The target was a DUF3227 domain-containing protein from Candidatus Bathyarchaeota archaeon.

Target sequence: MLMNENWRSVKEEKMHRLNRLLLKAIHESLDFGEVIIRFIELNSSIRKDEIVYNPGAFAREMEKIFGVSSAIMLEAIVKRLYTNLGIKIENKKRSFQEYIIEAAKSIV

Starting nanobody, numbered sequentially along the chain: EVQLVESGGGQVETGGSLRLSCQASGSVFSIFLMAWFRQRPGKEREFVATILSRTGTTTYGSSVKGRFTISRDNAKSTVYLQMNSLKPEDTAVYYCYAISLFGKSWGQGTQVTVSS

The predicted pose of the binder on its target:
């Protein structure tokens, strides 16, 4: 039980830290980041402190707002996130969700 | 860039109505979203209403839902805020806001005063 609780706590802290870093990357990439996150919270079930648990849903909400321009914005967010984590972006095309999943595997 | 100019503020009695306008200029075709925020005396700036350019989807703050309506006239690059059933607590500076390809833009604000 104690080892199980500690393992769950480590995983939870890892994901919370990733989400804080993702929020930071959003604000660094988009000067309107705070307002758009607020808008998404009001118009969807997405909470700002839980984006990393369903990054595909976040990407879909961005697309509803920005259309094709969402792709460039999401790419900028990923690049900022990976730079802040010290992780290299592989020369492969991936979705926003896939990049967030890979980032989660790479953090401690 | 995008520039925003609000108009239509003024003084009105409790229960009255007022319509604010926000005219956008510059790179108006790059606008994704327009919104109204307000700053009540002694308070931080707060969200009032939003309209998306792509879908026309609107969202309202809980304190104004049912009383205020955001709408747009794309031909004039203008967004409106119809404010009905006004209360003294609606007294504030109202700011127009836009998100575009060039980032965020704020208007200069227009004063709304609701008297008893």
């Amino acid at each position: 039980m104690l080892m199980n609780e500690n393992w769950r706590s480590v995983k939870e802290e890892k994901m919370h830290r990733l989400n804080r870093l993702l929020l930071k990357a959003i604000h660094e990439s988009l000067d309107f980041g705070e307002v758009i996150i607020r808008f998404i919270e009001l118009n969807s079930s997405i909470r700002k402190d839980e984006i990393v648990y369903n990054p595909g849903a976040f990407a879909r909400e961005m697309e509803k707002i920005f259309g094709v321009s969402s792709a460039i914005m999401l790419e900028a967010i990923v690049k900022r996130l990976y730079t802040n984590l010290g992780i290299k972006i592989e020369n492969k095309k991936r979705s926003f969700q896939e990049y967030i999943i890979e980032a989660a595997k790479s953090i401690v | 860039e995008v520039q925003l100019v609000e108009s239509g503020g003024g003084q009105v009695e409790t229960g009255g109505s007022l319509r604010l306008s926000c005219q956008a200029s510059g790179s108006v075709f790059s606008i994704f979203l327009m919104a109204w925020f307000r700053q009540r005396p002694g308070k931080e700036r707060e969200f009032v209403a939003t309209i998306l350019s792509r879908t026309g989807t609107t969202t309202y703050g809980s304190s104004v839902k049912g009383r205020f309506t955001i709408s747009r006239d794309n031909a004039k690059s203008t967004v409106y805020l119809q404010m009905n059933s006004l209360k003294p607590e609606d007294t504030a500076v109202y700011y127009c806001y836009a998100i575009s390809l060039f980032g965020k833009s704020w208007g200069q604000g227009t004063q709304v005063t609701v008297s008893s």

Nothing was measured experimentally; all structures and effects on binding are computed predictions.

The first variant, T59W in CDR2, was strongly disfavored by the calculation relative to the starting design, which served as the initial template. The threonine had rested against target L42 and N43 and hydrogen-bonded to N43. With tryptophan, the binder could not be placed reliably, suggesting that a bulky ring was a poor substitute for the small hydroxyl-bearing side chain.

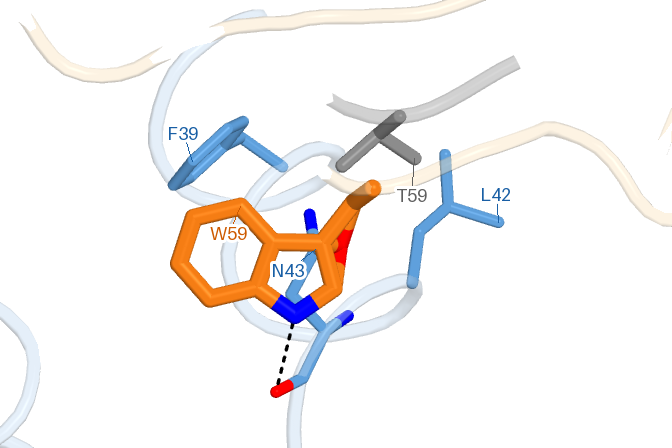
The binder change T59W with target F39, L42 and N43, showing the old side chain in gray, the new one in orange and target residues in blue. Here and below, any dashes link polar atoms that lie close in one sampled model; a bond that most other predictions lack is treated as absent in the text.

Y97N, in CDR3, underperformed in silico by a wide margin. The tyrosine had lain against V35 on a target helix, and the variant had no dependable binding geometry. Asparagine was probably too short and polar to cover that hydrophobic side chain.

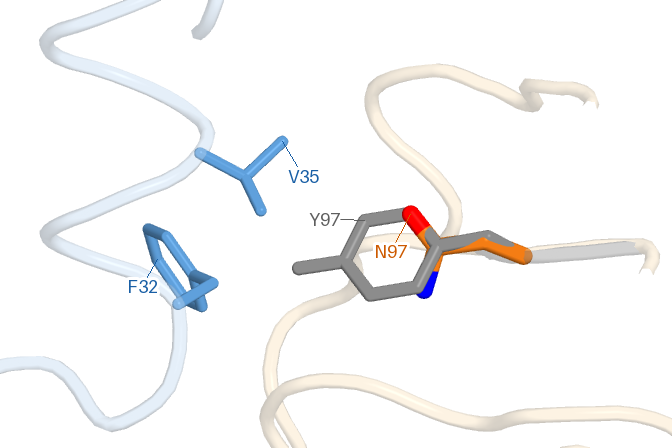
Y97N superimposed on the template's pose, with target F32 and V35.

With F32L in the binder's CDR1, the modelled interaction became much weaker. The phenylalanine had contacted target F66, S69 and M73, a largely nonpolar patch that a smaller, nonaromatic leucine may have been unable to span. The variant's placement was too uncertain to confirm this.

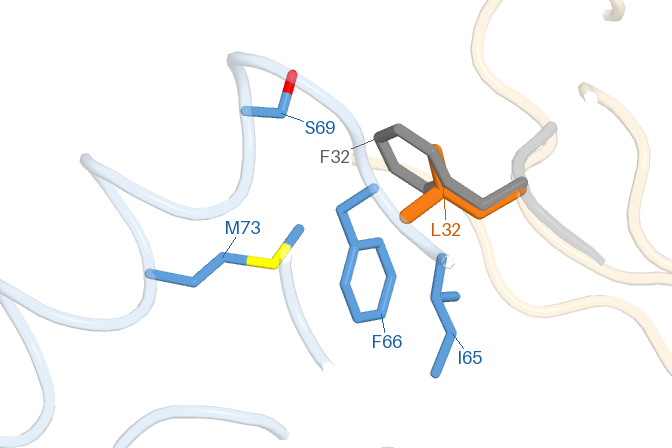
Binder F32L overlaid on the template's pose, with target I65, F66, S69 and M73.

T59F fell far below the template in silico. Like tryptophan, phenylalanine removed the hydroxyl available to target N43 and put a large ring in its place, and again no convincing complex emerged. Either the added bulk or the lost hydrogen bond could have been responsible.

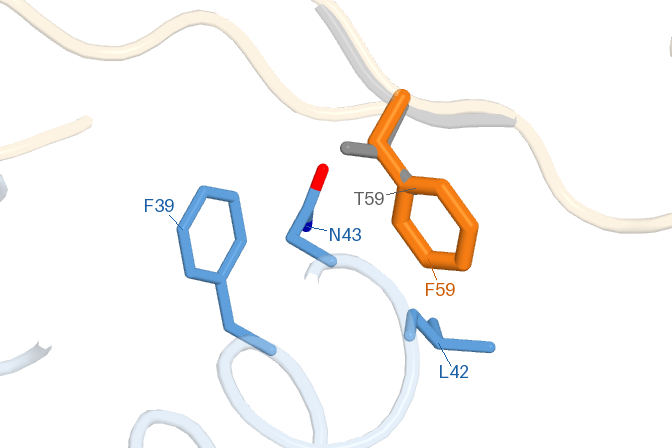
T59F laid onto the template's pose, with target F39, L42 and N43.

The calculation disfavored S100D in CDR3. Both serine and aspartate only grazed target F32, so the contacts did not explain the result. An added negative charge on a loop that approached target D31 was one possible cause.

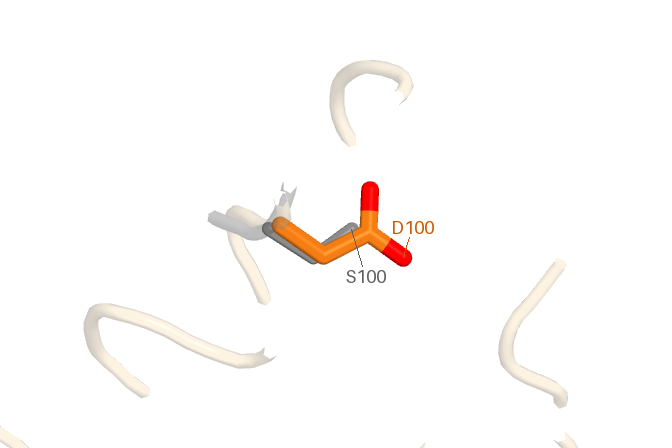
S100D, with no target residue near enough to be drawn.

K104H, also in CDR3, outperformed the starting design in silico and became the template. The lysine had lain against target D31 and hydrogen-bonded to it through the binder's main chain. Histidine kept these interactions, added a hydrogen bond to the D31 backbone and reached target F32. Its ring, both polar and aromatic, plausibly suited a target loop with an acid beside a phenylalanine. Elsewhere, binder L52 lost contact with target I65.

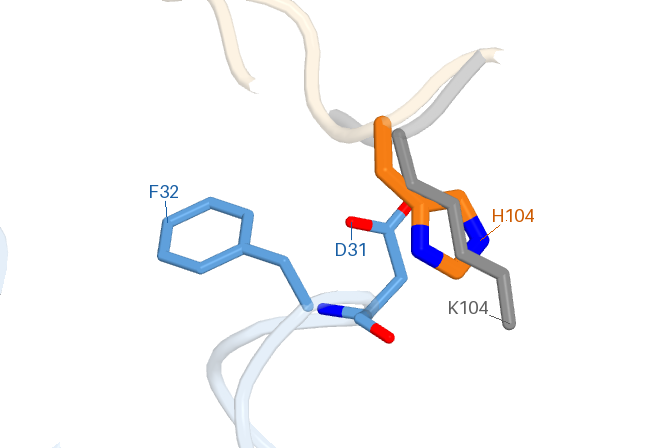
K104H beside target D31 and F32.

R54H in CDR2 greatly weakened the modelled interaction. In the new template, the arginine lay against target G67, whereas histidine found no consistent partner. Glycine leaves the neighboring backbone exposed, and a long, flexible side chain may have been needed to reach it.

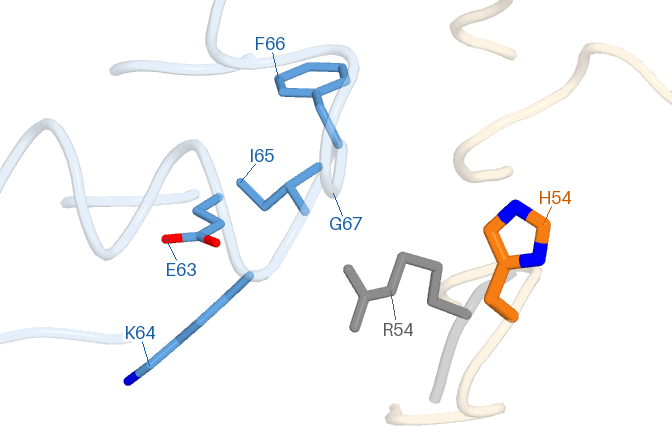
R54H with target E63, K64, I65, F66 and G67.

Y97L was heavily disfavored by the calculation. The tyrosine's contact with target V35 gave way to a complex that could not be modelled with confidence. Since both leucine and asparagine fared badly, hydrophobicity alone seemed insufficient, and the size or shape of the tyrosine probably mattered.

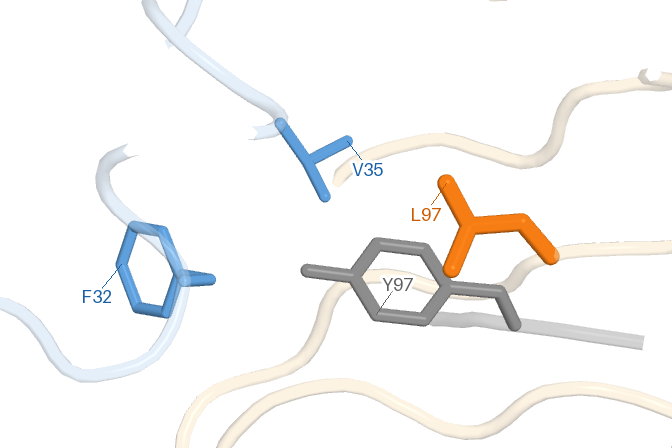
Y97L near target F32 and V35.

The R54I variant underperformed severely in silico. Where arginine had rested on target G67, isoleucine merely brushed I65 and G67, and the return of the contact between binder L52 and target I65 did not compensate. As with histidine, the loss of reach or of positive charge was a plausible cause.

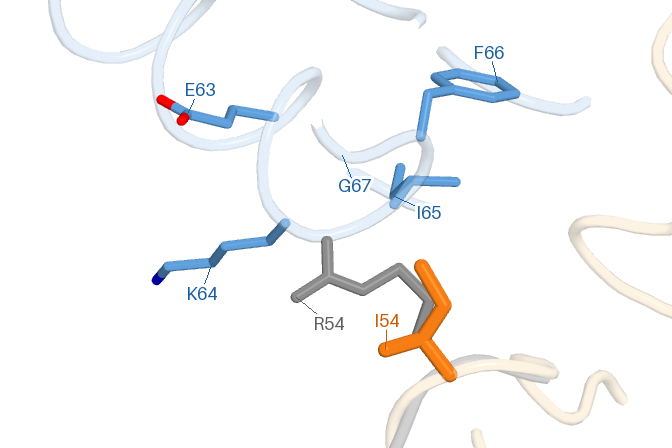
R54I alongside target residues E63 to G67.

With R54P, the modelled interaction was far weaker, and no trustworthy arrangement of the two proteins was found. Proline lacks the length and charge of the arginine that had reached target G67, and its constrained backbone may also have distorted CDR2.

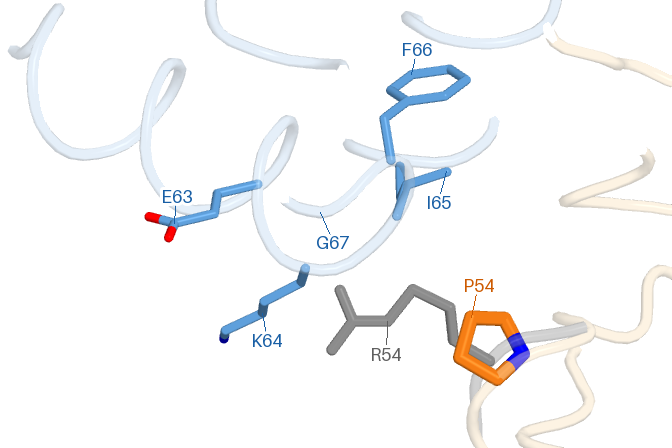
R54P superimposed on the template's pose, with target residues E63 to G67.

G103K in CDR3 was favored by the calculation and joined K104H in the template. Glycine had only skimmed target D31 and F32, whereas lysine settled against D31, bringing a positive charge near the acid. Contacts also appeared between binder R54 and target F66, binder L101 and target M73, and binder F102 and target L30. The benefit may therefore have come from both charge complementarity and a better-seated CDR3.

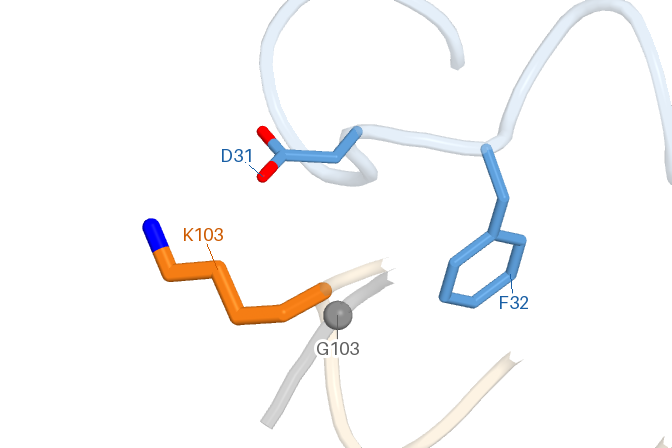
G103K beside target D31 and F32.

H104R made the modelled interaction much weaker. In this template, histidine lay against target D31 and F32; arginine retained those contacts and added a hydrogen bond from its own backbone to D31. However, the main-chain hydrogen bond between binder F102 and target D31 disappeared, suggesting that the longer residue shifted the loop. Histidine had now been preferred to both lysine and arginine, so shape appeared to matter more here than positive charge.

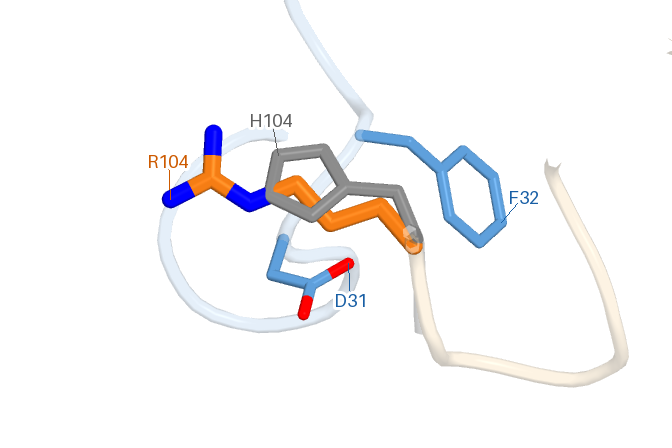
H104R with target D31 and F32.

I99L, in CDR3, underperformed the template in silico. Both isomers contacted target F32 and F66, so the outcome could not be traced to a lost partner. The β-branched isoleucine may have fitted these rings more closely or held the loop more firmly.

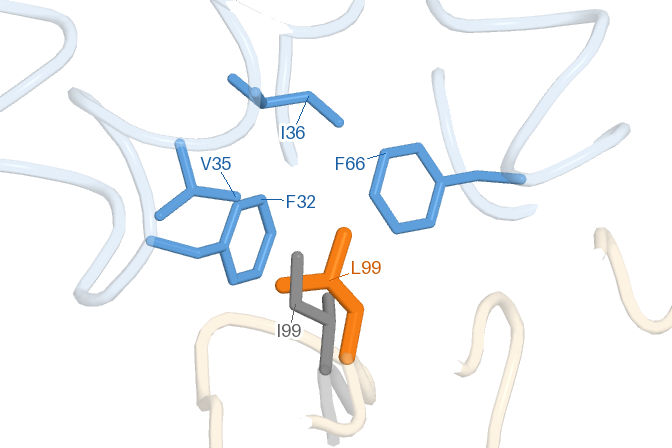
I99L with target F32, V35, I36 and F66.

The calculation strongly disfavored T59L. Leucine kept the threonine's contact with target L42 and added one with F39, but gave up the hydrogen bond to N43. Together with the tryptophan and phenylalanine variants, this suggested that extra hydrophobic surface could not replace a small polar partner for target N43.

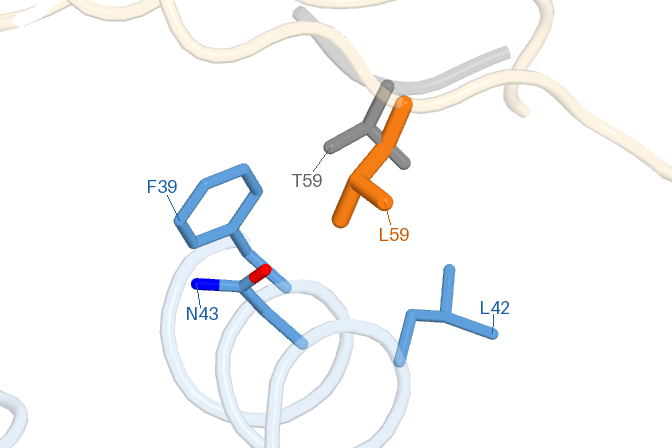
T59L near target F39, L42 and N43.

For L101R in CDR3, the modelled interaction weakened sharply. Leucine had leaned on target M73, while arginine made no lasting contact with the target. The methionine offered a nonpolar surface that presumably suited leucine better than a charged guanidinium group.

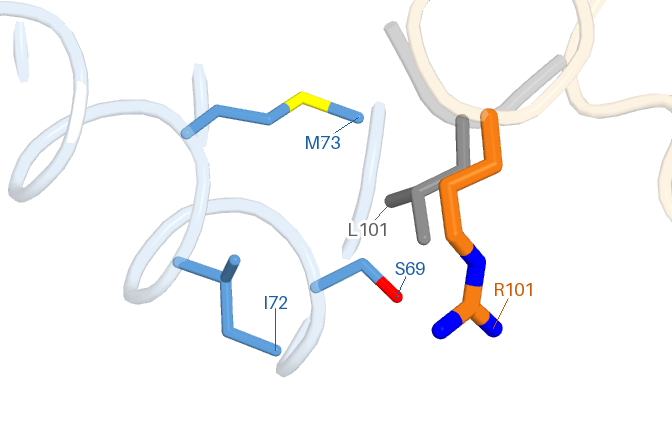
L101R with target S69, I72 and M73.

F102V, at the neighboring CDR3 position, greatly underperformed in silico. Phenylalanine had spanned target L30, I72, M73 and A76 while its backbone hydrogen-bonded to that of D31. Valine retained only the L30 contact. Binder L101 also lost target M73, although binder I99 gained target I36. The large ring probably anchored CDR3 between the target's loop and helix, across a gap too wide for valine.

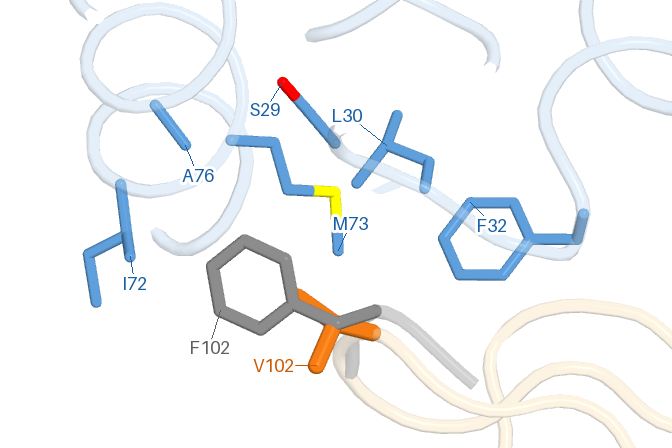
F102V among target S29, L30, F32, I72, M73 and A76.

T50Y in CDR2 strengthened the modelled interaction and was retained. Threonine had contacted target F39; tyrosine did the same and also hydrogen-bonded to N43. These target residues lay one helical turn apart, a spacing that apparently suited an aromatic ring tipped with a hydroxyl. Binder framework residues F37 and F47 also gained contact with target F39, whereas binder L52 lost it and binder R54 parted from target F66.

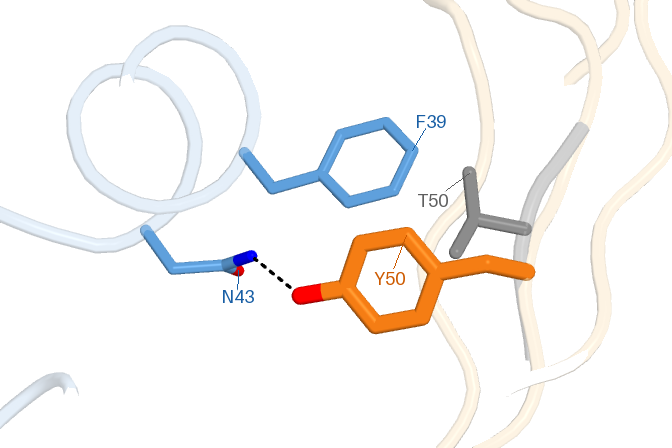
T50Y beside target F39 and N43.

The best design overall carried T50Y/G103K/K104H and far outperformed the starting nanobody in silico, with a confidently predicted interface.

Final sequence: EVQLVESGGGQVETGGSLRLSCQASGSVFSIFLMAWFRQRPGKEREFVAYILSRTGTTTYGSSVKGRFTISRDNAKSTVYLQMNSLKPEDTAVYYCYAISLFKHSWGQGTQVTVSS

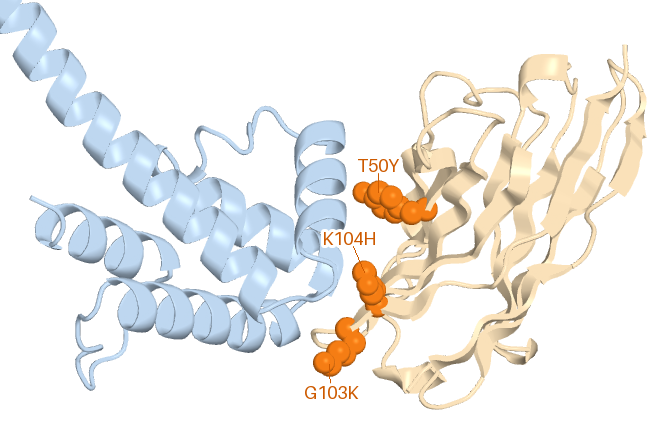
The whole final complex, with the target in pale blue, the binder in pale orange and the T50Y/G103K/K104H side chains as orange spheres.

Taken together, the predictions favored a binder that covered the target's hydrophobic surface with large, closely fitting side chains. Aromatic residues were preferred at binder position 32 against target F66 and M73, at 97 against target V35, and at 102 between target L30 and the helix bearing I72, M73 and A76. Binder I99 and L101 supplied aliphatic contacts alongside them, and the framework phenylalanines F37 and F47, which were not varied, met target F39.

The favored polar interactions centered on target N43 and D31. Target N43 was best served by a tyrosine at binder position 50 and a small threonine at 59. Target D31 was matched by the backbone of binder F102, a compact histidine at 104 and a lysine at 103, which formed a salt bridge with it in the final model. Arginine remained the preferred residue at binder position 54, next to target G67. The calculations argued against shrinking the binder's aromatic anchors, shortening R54, placing bulky hydrophobic residues at 59, exchanging I99 for leucine, and putting aspartate at 100 or arginine at 101 or 104.